# Nanobody side-chain swaps against an HTH deoR-type domain

The target was an HTH deoR-type domain-containing protein from the Parcubacteria group.

Target sequence: MKANAAKQNRKQKKLEKILGLLNTKGKITNDEVEKLLHVSDATATRYLSALEKEGRIRQVGKTGAGVVYTKV

Starting nanobody, numbered sequentially along the chain: DVQLVESGGGVVQPGGSLRLSCVASGYSVSYLEMGWYRQAPGKEREKVAHIDDDGFTDYADSAKGRFTISRDESKNTVYLQMNSLRPEDTAAYYCRAYNDVSRRLYWGQGTLVTVSS

This is the structural model for those sequences.
């Protein structure tokens, strides 16, 4: 079953909210996306991965402290 | 505004099953971030299960393999099917919904689940 246009539009708006938060903070984490959108950890990871695949954000900071994302 | 009404709690024996229901009004469940949380006496409220507005689900480790969250859009209802219940599952269970458009978070009043012999 293919997603309808309304559902795709809602997902895009959520991704834009993530980018907006990133513009404000300079960097964001998975936890911050979870809190922003009230989604699960898995969903936050999927959204961040989608933005990274689109070339709009990049992962920074990979030592055992955790991962952050910044604008490309 | 969203109102949430939980039902389906009760007393069951260990190994038993219950299905909790959360009926939403005021907004379609297909556009809400929804989940089930629980709080046992003297403990902090904890996430049990979540269903995203695009239908993806996620579970706390304590629930994986035993509990299933699902959504019935025609009844505007989210369910928690709880199988293989254990005494440590005894808690008040709360439905939570988040409306991303209004940026509002809603809680139900809770339904009590008791698992005892």
């Amino acid at each position: 079953m293919k997603a309808n246009a309304a559902k795709q539009n809602r997902k895009q708006k959520k991704l834009e909210k993530i980018l907006g938060l990133l513009n404000t903070k300079g960097k964001i984490t998975n936890d911050e996306v979870e809190k922003l959108l009230h989604v699960s950890d898995a969903t936050a990871t999927r959204y961040l991965s989608a933005l990274e695949k689109e070339g709009r954000i990049r992962q920074v900071g990979k030592t055992g402290a955790g991962v952050v994302y910044t604008k490309v | 505004d969203v109102q949430l009404v939980e039902s389906g709690g009760g007393v069951v024996q260990p190994g038993g099953s219950l299905r909790l229901s959360c009926v939403a009004s005021g907004y379609s469940v297909s556009y809400l971030e929804m989940g089930w949380y629980r709080q046992a006496p003297g403990k902090e409220r904890e996430k049990v299960a979540h269903i995203d507005d695009d239908g993806f689900t996620d579970y706390a480790d304590s629930a994986k393999g035993r509990f299933t969250i699902s959504r019935d859009e025609s009844k505007n209802t989210v369910y928690l099917q709880m199988n293989s219940l254990r005494p440590e599952d005894t808690a008040a269970y709360y439905c939570r919904a988040y409306n991303d458009v209004s940026r509002r978070l809603y809680w139900g009043q809770g339904t009590l689940v008791t698992v005892s012999s």

All structures and binding effects described here were computed and should not be taken as experimental measurements.

## Arginine 103 to glutamate

The arginine 103 to glutamate mutant probably bound the target better, the prediction suggested. In the binder's CDR3, Arg103 had placed a positive charge near target Lys17, whereas Glu103 formed a salt bridge with it. Turning repulsion into attraction likely explained the gain. Binder Asp100 also moved its salt bridge from target Lys17 to Arg10. This mutant became the parent, the design on which further swaps were made.

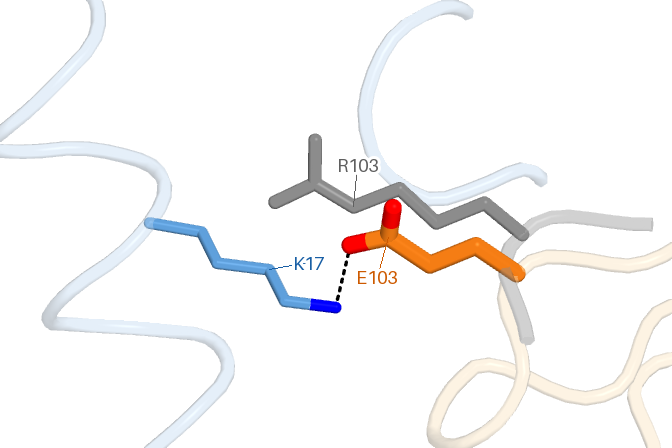
Arginine 103 to glutamate beside target Lys17, with the old side chain gray, the new one orange and target residues blue. Dashes in these pictures mark polar contacts in a single prediction; the text counts only contacts that most of the models share.

## Phenylalanine 56 to aspartate

Swapping phenylalanine 56 to aspartate pushed predicted binding downward. Phe56, in CDR2, had rested against target Arg46. The mutant could not be placed reliably on the target, so loss of the ring's contact was only a possible cause. The parent was kept.

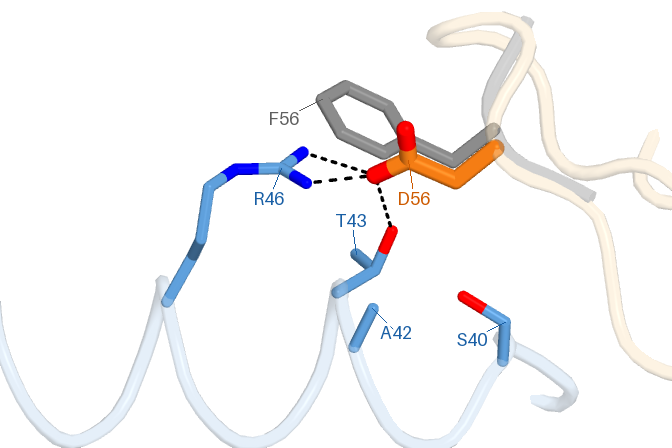
Phenylalanine 56 to aspartate, with target Ser40, Ala42, Thr43 and Arg46.

## Tyrosine 31 to leucine, asparagine 99 to aspartate, glutamate 103 to threonine

Relative to the parent, combining tyrosine 31 to leucine, asparagine 99 to aspartate and glutamate 103 to threonine seemed to disfavor the modelled complex. In CDR1, Leu31 preserved tyrosine's contacts with target Lys7 and Arg10. In CDR3, Asp99 made a salt bridge to Arg10 where asparagine had no lasting contact, but Thr103 only grazed target Lys17. Losing the Lys17 bridge was a plausible cost, though no swap could be blamed individually. All were discarded.

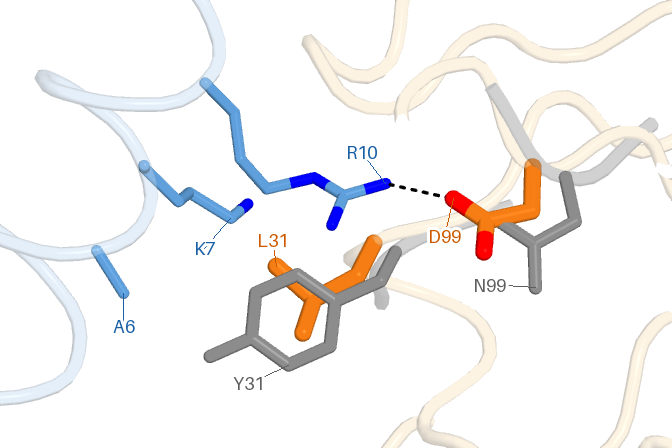
Tyrosine 31 to leucine and asparagine 99 to aspartate, with target Ala6, Lys7 and Arg10.

## Aspartate 58 to proline

With aspartate 58 changed to proline, the binder's predicted hold became much looser. Asp58, in CDR2, had lain against target Ser40, and no dependable arrangement emerged for the mutant. Proline restricts the backbone and lacks an amide hydrogen, so it may have distorted this stretch of the nanobody. The parent stayed.

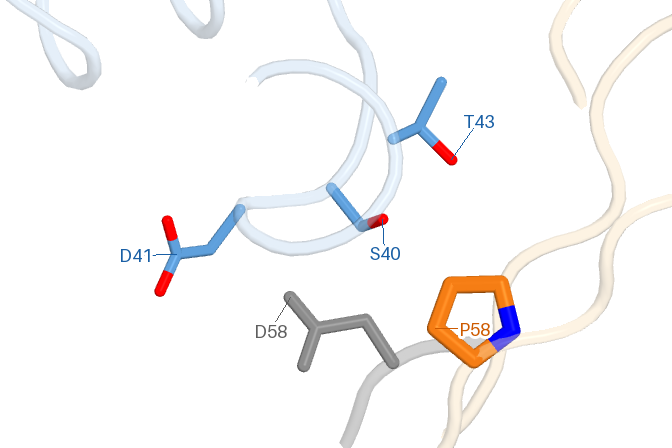
Aspartate 58 to proline, with target Ser40, Asp41 and Thr43.

## Aspartate 53 to asparagine

The aspartate 53 to asparagine mutant was classed as reducing predicted affinity. Asp53, in CDR2, had formed salt bridges with target Arg10 and Lys14 and a backbone hydrogen bond to Lys7. Asparagine is similar in size but neutral. Its placement was too uncertain to show what went wrong, and the swap was dropped.

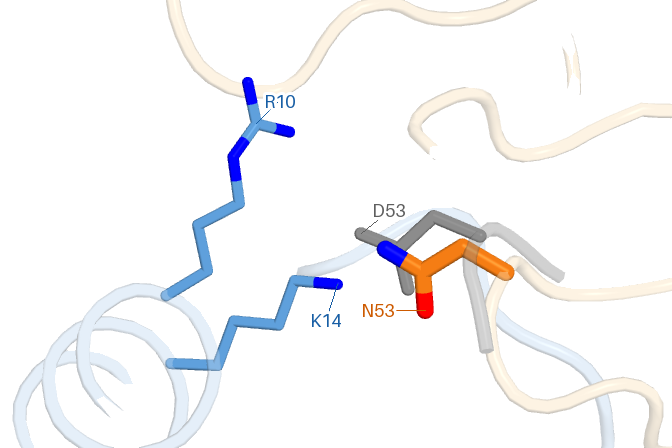
Aspartate 53 to asparagine, with target Arg10 and Lys14.

## Tyrosine 31 to leucine

On its own, tyrosine 31 to leucine left computed affinity on par with the parent. Leu31 retained the packing and backbone hydrogen bond with target Arg10, while contacts from binder positions 30, 31 and 53 to target Lys7 disappeared. The aromatic ring therefore appeared dispensable, which pointed toward the CDR3 swaps as the trouble in the earlier combination. Tyr31 remained.

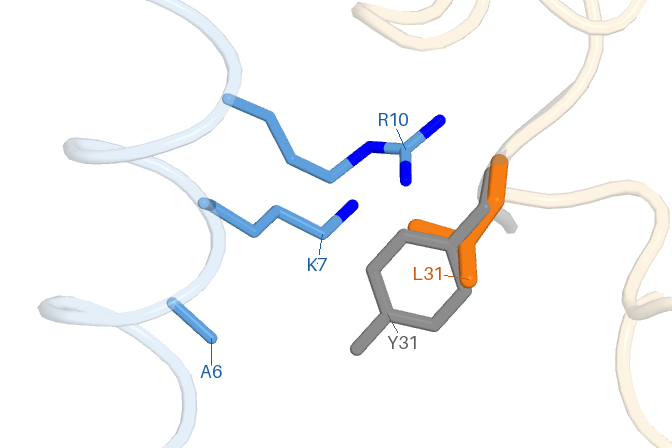
Tyrosine 31 to leucine, with target Ala6, Lys7 and Arg10.

## Serine 30 to glycine

The serine 30 to glycine mutant was predicted to bind about as well as the parent. Ser30, in CDR1, had made a backbone hydrogen bond with target Lys7, which Gly30 merely brushed. That bond apparently contributed little, and the parent was unchanged.

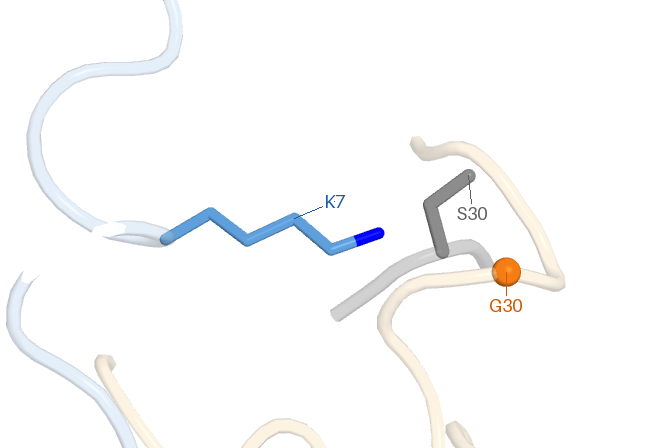
Serine 30 to glycine, with target Lys7.

## Phenylalanine 56 to glutamate

Changing phenylalanine 56 to glutamate lowered expected binding. Glu56 still leaned on target Arg46 but made no salt bridge with it. Binder Ser30 and Tyr31 also lost contacts with target Lys7, as did binder Glu33 with target His38. A flexible acid seemed a poor substitute for the flat ring in this parent, and it was rejected.

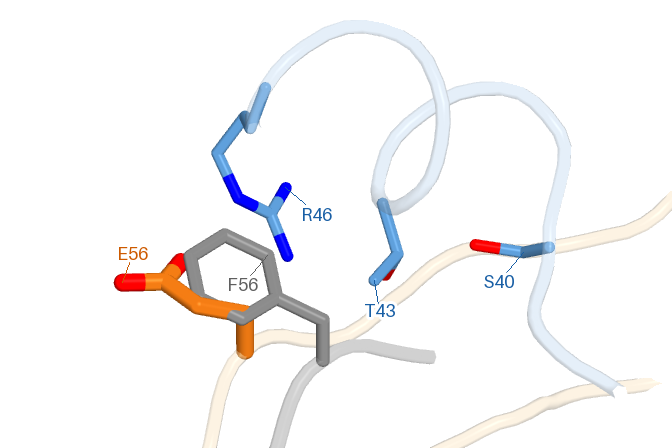
Phenylalanine 56 to glutamate, with target Ser40, Thr43 and Arg46.

## Tyrosine 98 to alanine

Compared with the parent, tyrosine 98 to alanine appeared to make the complex less favorable in the prediction. Tyr98, in CDR3, had packed against His38 in a target loop. The mutant had no trustworthy placement, but a methyl group could hardly have covered the same surface as a ring. Tyr98 was retained.

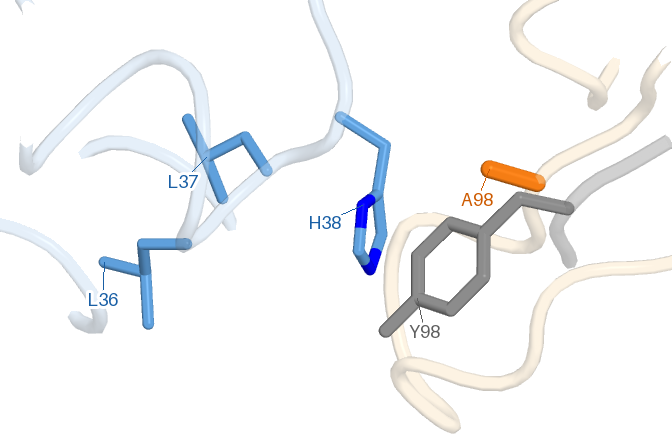
Tyrosine 98 to alanine, with target Leu36, Leu37 and His38.

## Aspartate 53 to glycine

Aspartate 53 to glycine loosened the binder's modelled grip. The salt bridges to target Arg10 and Lys14 vanished, leaving only slight contact with Lys7. Binder His50 also lost its hydrogen bond to the backbone of target His38. New salt bridges, from binder Asp52 to target Arg46 and binder Glu73 to target Lys7, evidently did not compensate. The swap was set aside.

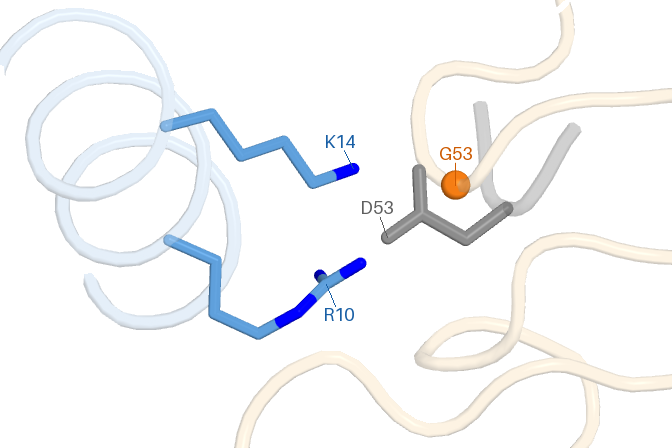
Aspartate 53 to glycine, with target Arg10 and Lys14.

## Aspartate 53 to serine

The prediction classed aspartate 53 to serine as affinity-enhancing. Ser53 traded aspartate's salt bridges for a hydrogen bond to target Lys14. Nearby, binder Phe56 gained contact with target Ala42, and binder Asp58 bonded to the backbone of target Asp41. Charge was thus not essential at position 53. Since asparagine and glycine had both fared worse, a small hydroxyl-bearing side chain may have fitted best while still engaging Lys14. This mutant became the parent.

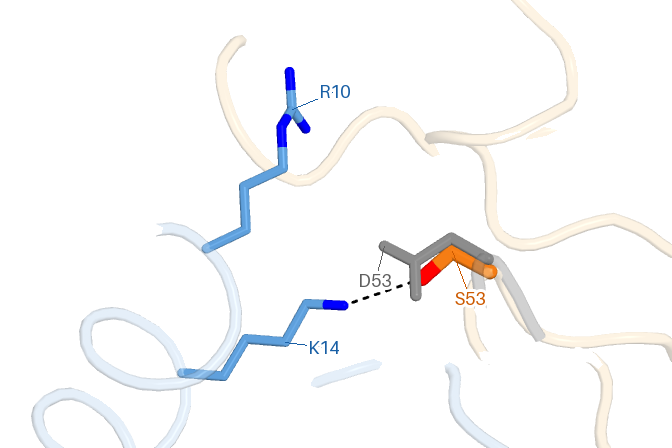
Aspartate 53 to serine, with target Arg10 and Lys14.

## Phenylalanine 56 to glutamine

With phenylalanine 56 changed to glutamine, computed affinity declined relative to the new parent. The ring had covered target Ala42 and Arg46, whereas Gln56 only skimmed these residues, Ser40 and Thr43. The hydrogen bond from binder Asp58 to target Asp41 was also lost. Glutamine is neutral, so missing packing seemed a better explanation here than unwanted charge. Phe56 stayed.

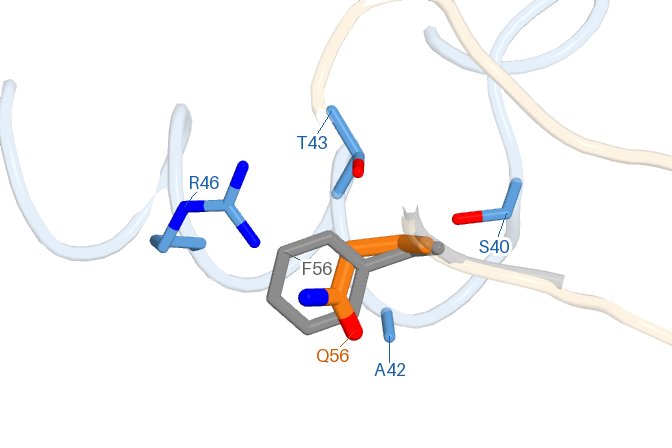
Phenylalanine 56 to glutamine, with target Ser40, Ala42, Thr43 and Arg46.

## Tyrosine 27 to arginine, tyrosine 31 to phenylalanine, glutamate 33 to leucine

The mutant combining tyrosine 27 to arginine, tyrosine 31 to phenylalanine and glutamate 33 to leucine probably bound far worse, according to the prediction. In the parent's CDR1, Tyr27 had hydrogen-bonded to target Arg10, Tyr31 had packed against Lys7 and Arg10, and Glu33 had paired with Lys14 while touching His38.

No convincing complex was obtained. Adding a positive charge and removing a negative one beside this basic helix may have hurt, but the effects could not be separated. None of the swaps was kept.

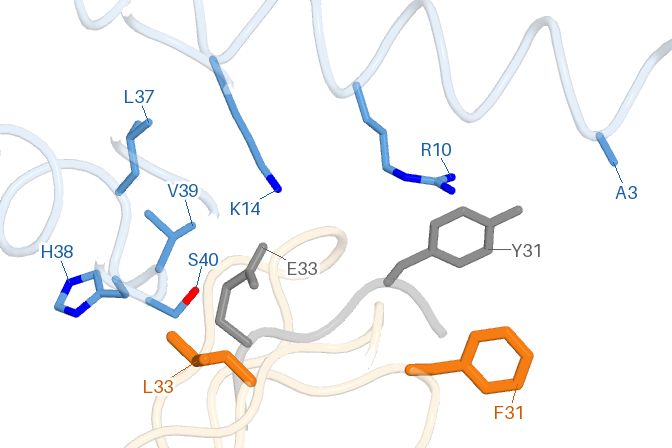
Glutamate 33 to leucine and tyrosine 31 to phenylalanine, with target Ala3, Arg10, Lys14, Leu37, His38, Val39 and Ser40.

## Phenylalanine 56 to aspartate, with Ser53

On the Ser53 parent, phenylalanine 56 to aspartate drove predicted binding down. Asp56 formed a salt bridge with target Arg46, and binder His50 gained contact with target Val39. In this setting, those additions apparently fell short of replacing the ring's packing against target Ala42 and Arg46. The parent stood.

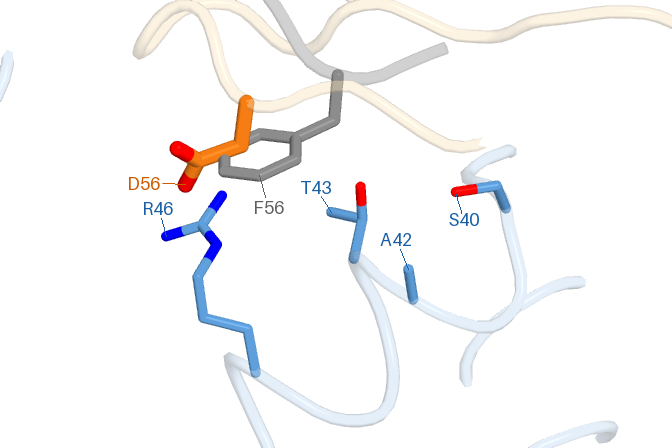
Phenylalanine 56 to aspartate, with target Ser40, Ala42, Thr43 and Arg46.

## Tyrosine 98 to isoleucine

Relative to the parent, tyrosine 98 to isoleucine was expected to disfavor complex formation. Ile98 still touched target His38, but binder Arg96 lost its hydrogen bond to that histidine. Binder Asp100 also lost its backbone bond to target Lys17, while gaining a salt bridge to Lys14. Together with the alanine result, this suggested that tyrosine's broad ring helped position CDR3 in a way that smaller aliphatic groups could not. The swap was discarded.

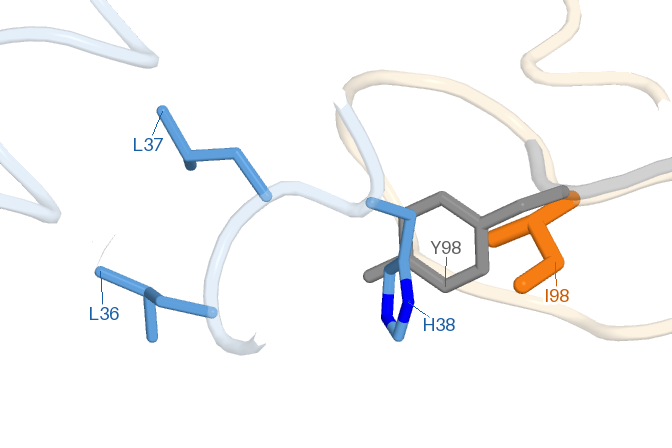
Tyrosine 98 to isoleucine, with target Leu36, Leu37 and His38.

## Aspartate 54 to tyrosine

After swapping aspartate 54 to tyrosine, the predicted hold on the target was far looser. Asp54, in CDR2, had made a salt bridge with target Arg46 and a hydrogen bond with Tyr47 on the same helix. The mutant's position could not be established. Lost charge, added bulk or both may have been responsible, and the parent was retained.

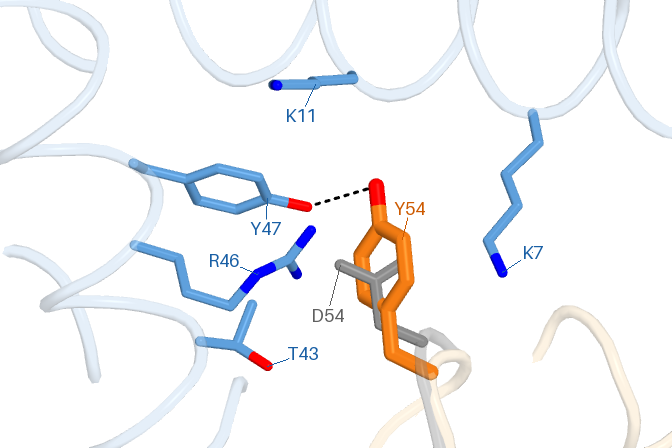
Aspartate 54 to tyrosine, with target Lys7, Lys11, Thr43, Arg46 and Tyr47.

## Aspartate 54 to glutamate, asparagine 99 to aspartate, aspartate 100 to glycine

Together, aspartate 54 to glutamate, asparagine 99 to aspartate and aspartate 100 to glycine were classed as strongly enhancing predicted affinity. Glu54 kept the bonds to target Arg46 and Tyr47, and its longer side chain added packing against Thr43 and Tyr47. Asp99 took over the salt bridge to target Arg10 from position 100, where glycine now made only glancing contacts.

Binder Glu33, Tyr98 and Val101 gained packing against target Val39, Leu37 and Arg10, respectively, while binder Asp58 lost its contacts. A closer overall fit seemed likely, although this mutant alone could not apportion the credit. It became the parent.

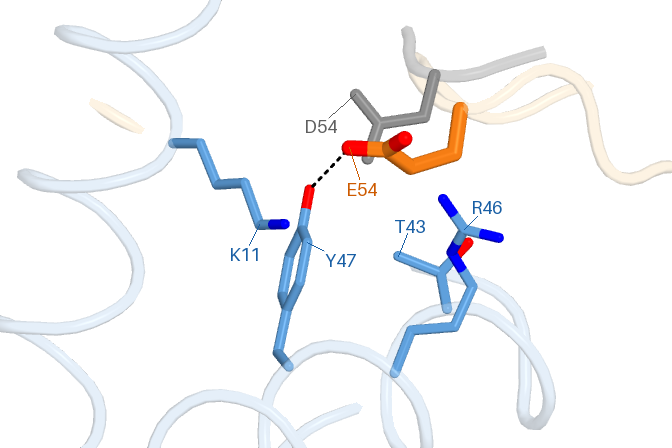
Aspartate 54 to glutamate, with target Lys11, Thr43, Arg46 and Tyr47.

## Phenylalanine 56 to aspartate, with Glu54, Asp99 and Gly100

On this parent, phenylalanine 56 to aspartate gave roughly unchanged computed affinity. Asp56 again paired with target Arg46 and now also hydrogen-bonded to Thr43. These polar contacts may have balanced the lost ring packing, so the cost of the swap seemed to depend on the surrounding design. With nothing gained, Phe56 was kept.

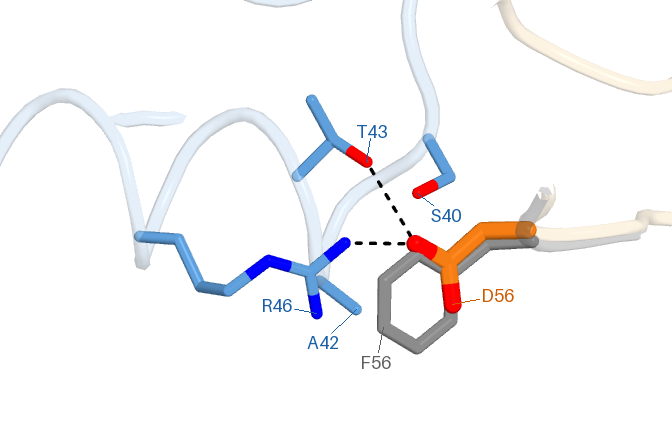
Phenylalanine 56 to aspartate, with target Ser40, Ala42, Thr43 and Arg46.

## Glycine 100 to aspartate

The glycine 100 to aspartate mutant was predicted to bind much worse than the parent. Restored Asp100 made a salt bridge to target Arg10, packed against Lys14 and formed a backbone hydrogen bond with Lys17, all more than glycine had offered. Elsewhere some contacts appeared, but binder Tyr31, Glu33 and Asp52 lost packing against target Lys7, His38 and Val39, respectively.

The local contacts did not explain the drop. Glycine may have allowed a better loop shape or avoided crowding negative charges beside binder Asp99. This reversal showed that Gly100 mattered in this parent, and it stayed.

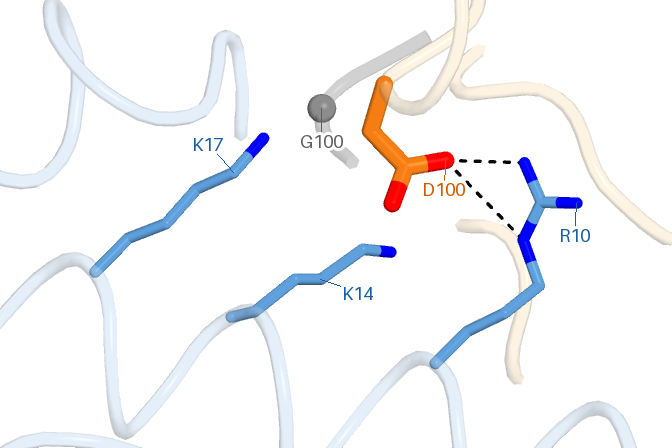
Glycine 100 to aspartate, with target Arg10, Lys14 and Lys17.

## The final design and what the target favored

The best design carried arginine 103 to glutamate, aspartate 53 to serine, aspartate 54 to glutamate, asparagine 99 to aspartate and aspartate 100 to glycine. It was predicted to bind far better than the starting nanobody, with a confidently modelled interface.

Final sequence: DVQLVESGGGVVQPGGSLRLSCVASGYSVSYLEMGWYRQAPGKEREKVAHIDSEGFTDYADSAKGRFTISRDESKNTVYLQMNSLRPEDTAAYYCRAYDGVSERLYWGQGTLVTVSS

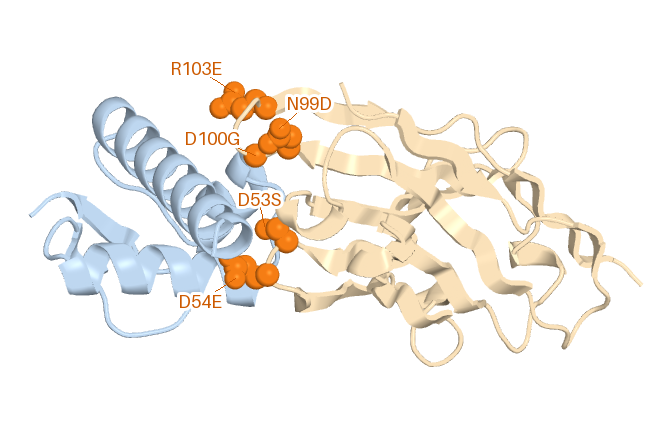
The final complex, with the target pale blue, the binder pale orange and side chains that differ from the start as orange spheres.

Along the target's basic helix, the predictions favored well-placed acids: binder Glu103 facing Lys17, with Glu33 at Lys14 and Asp99 at Arg10, although the last two were never tested alone. More negative charge was not always better. Binder position 53 did best with serine and position 100 with glycine, while positions 30 and 31 tolerated glycine and leucine, respectively.

Around target Leu37 to Ser40, the favored design used tyrosine at binder position 98, supported by hydrogen bonds from His50, Asp52 and Arg96. On the helix bearing target Ala42, Thr43, Arg46 and Tyr47, it used an acid at binder position 54 and phenylalanine at 56, a ring that aspartate matched only in the final background.

The predictions argued against arginine at binder position 103, asparagine or glycine at 53, tyrosine at 54, proline at 58, smaller aliphatic groups at 98, and aspartate at 100 alongside Asp99.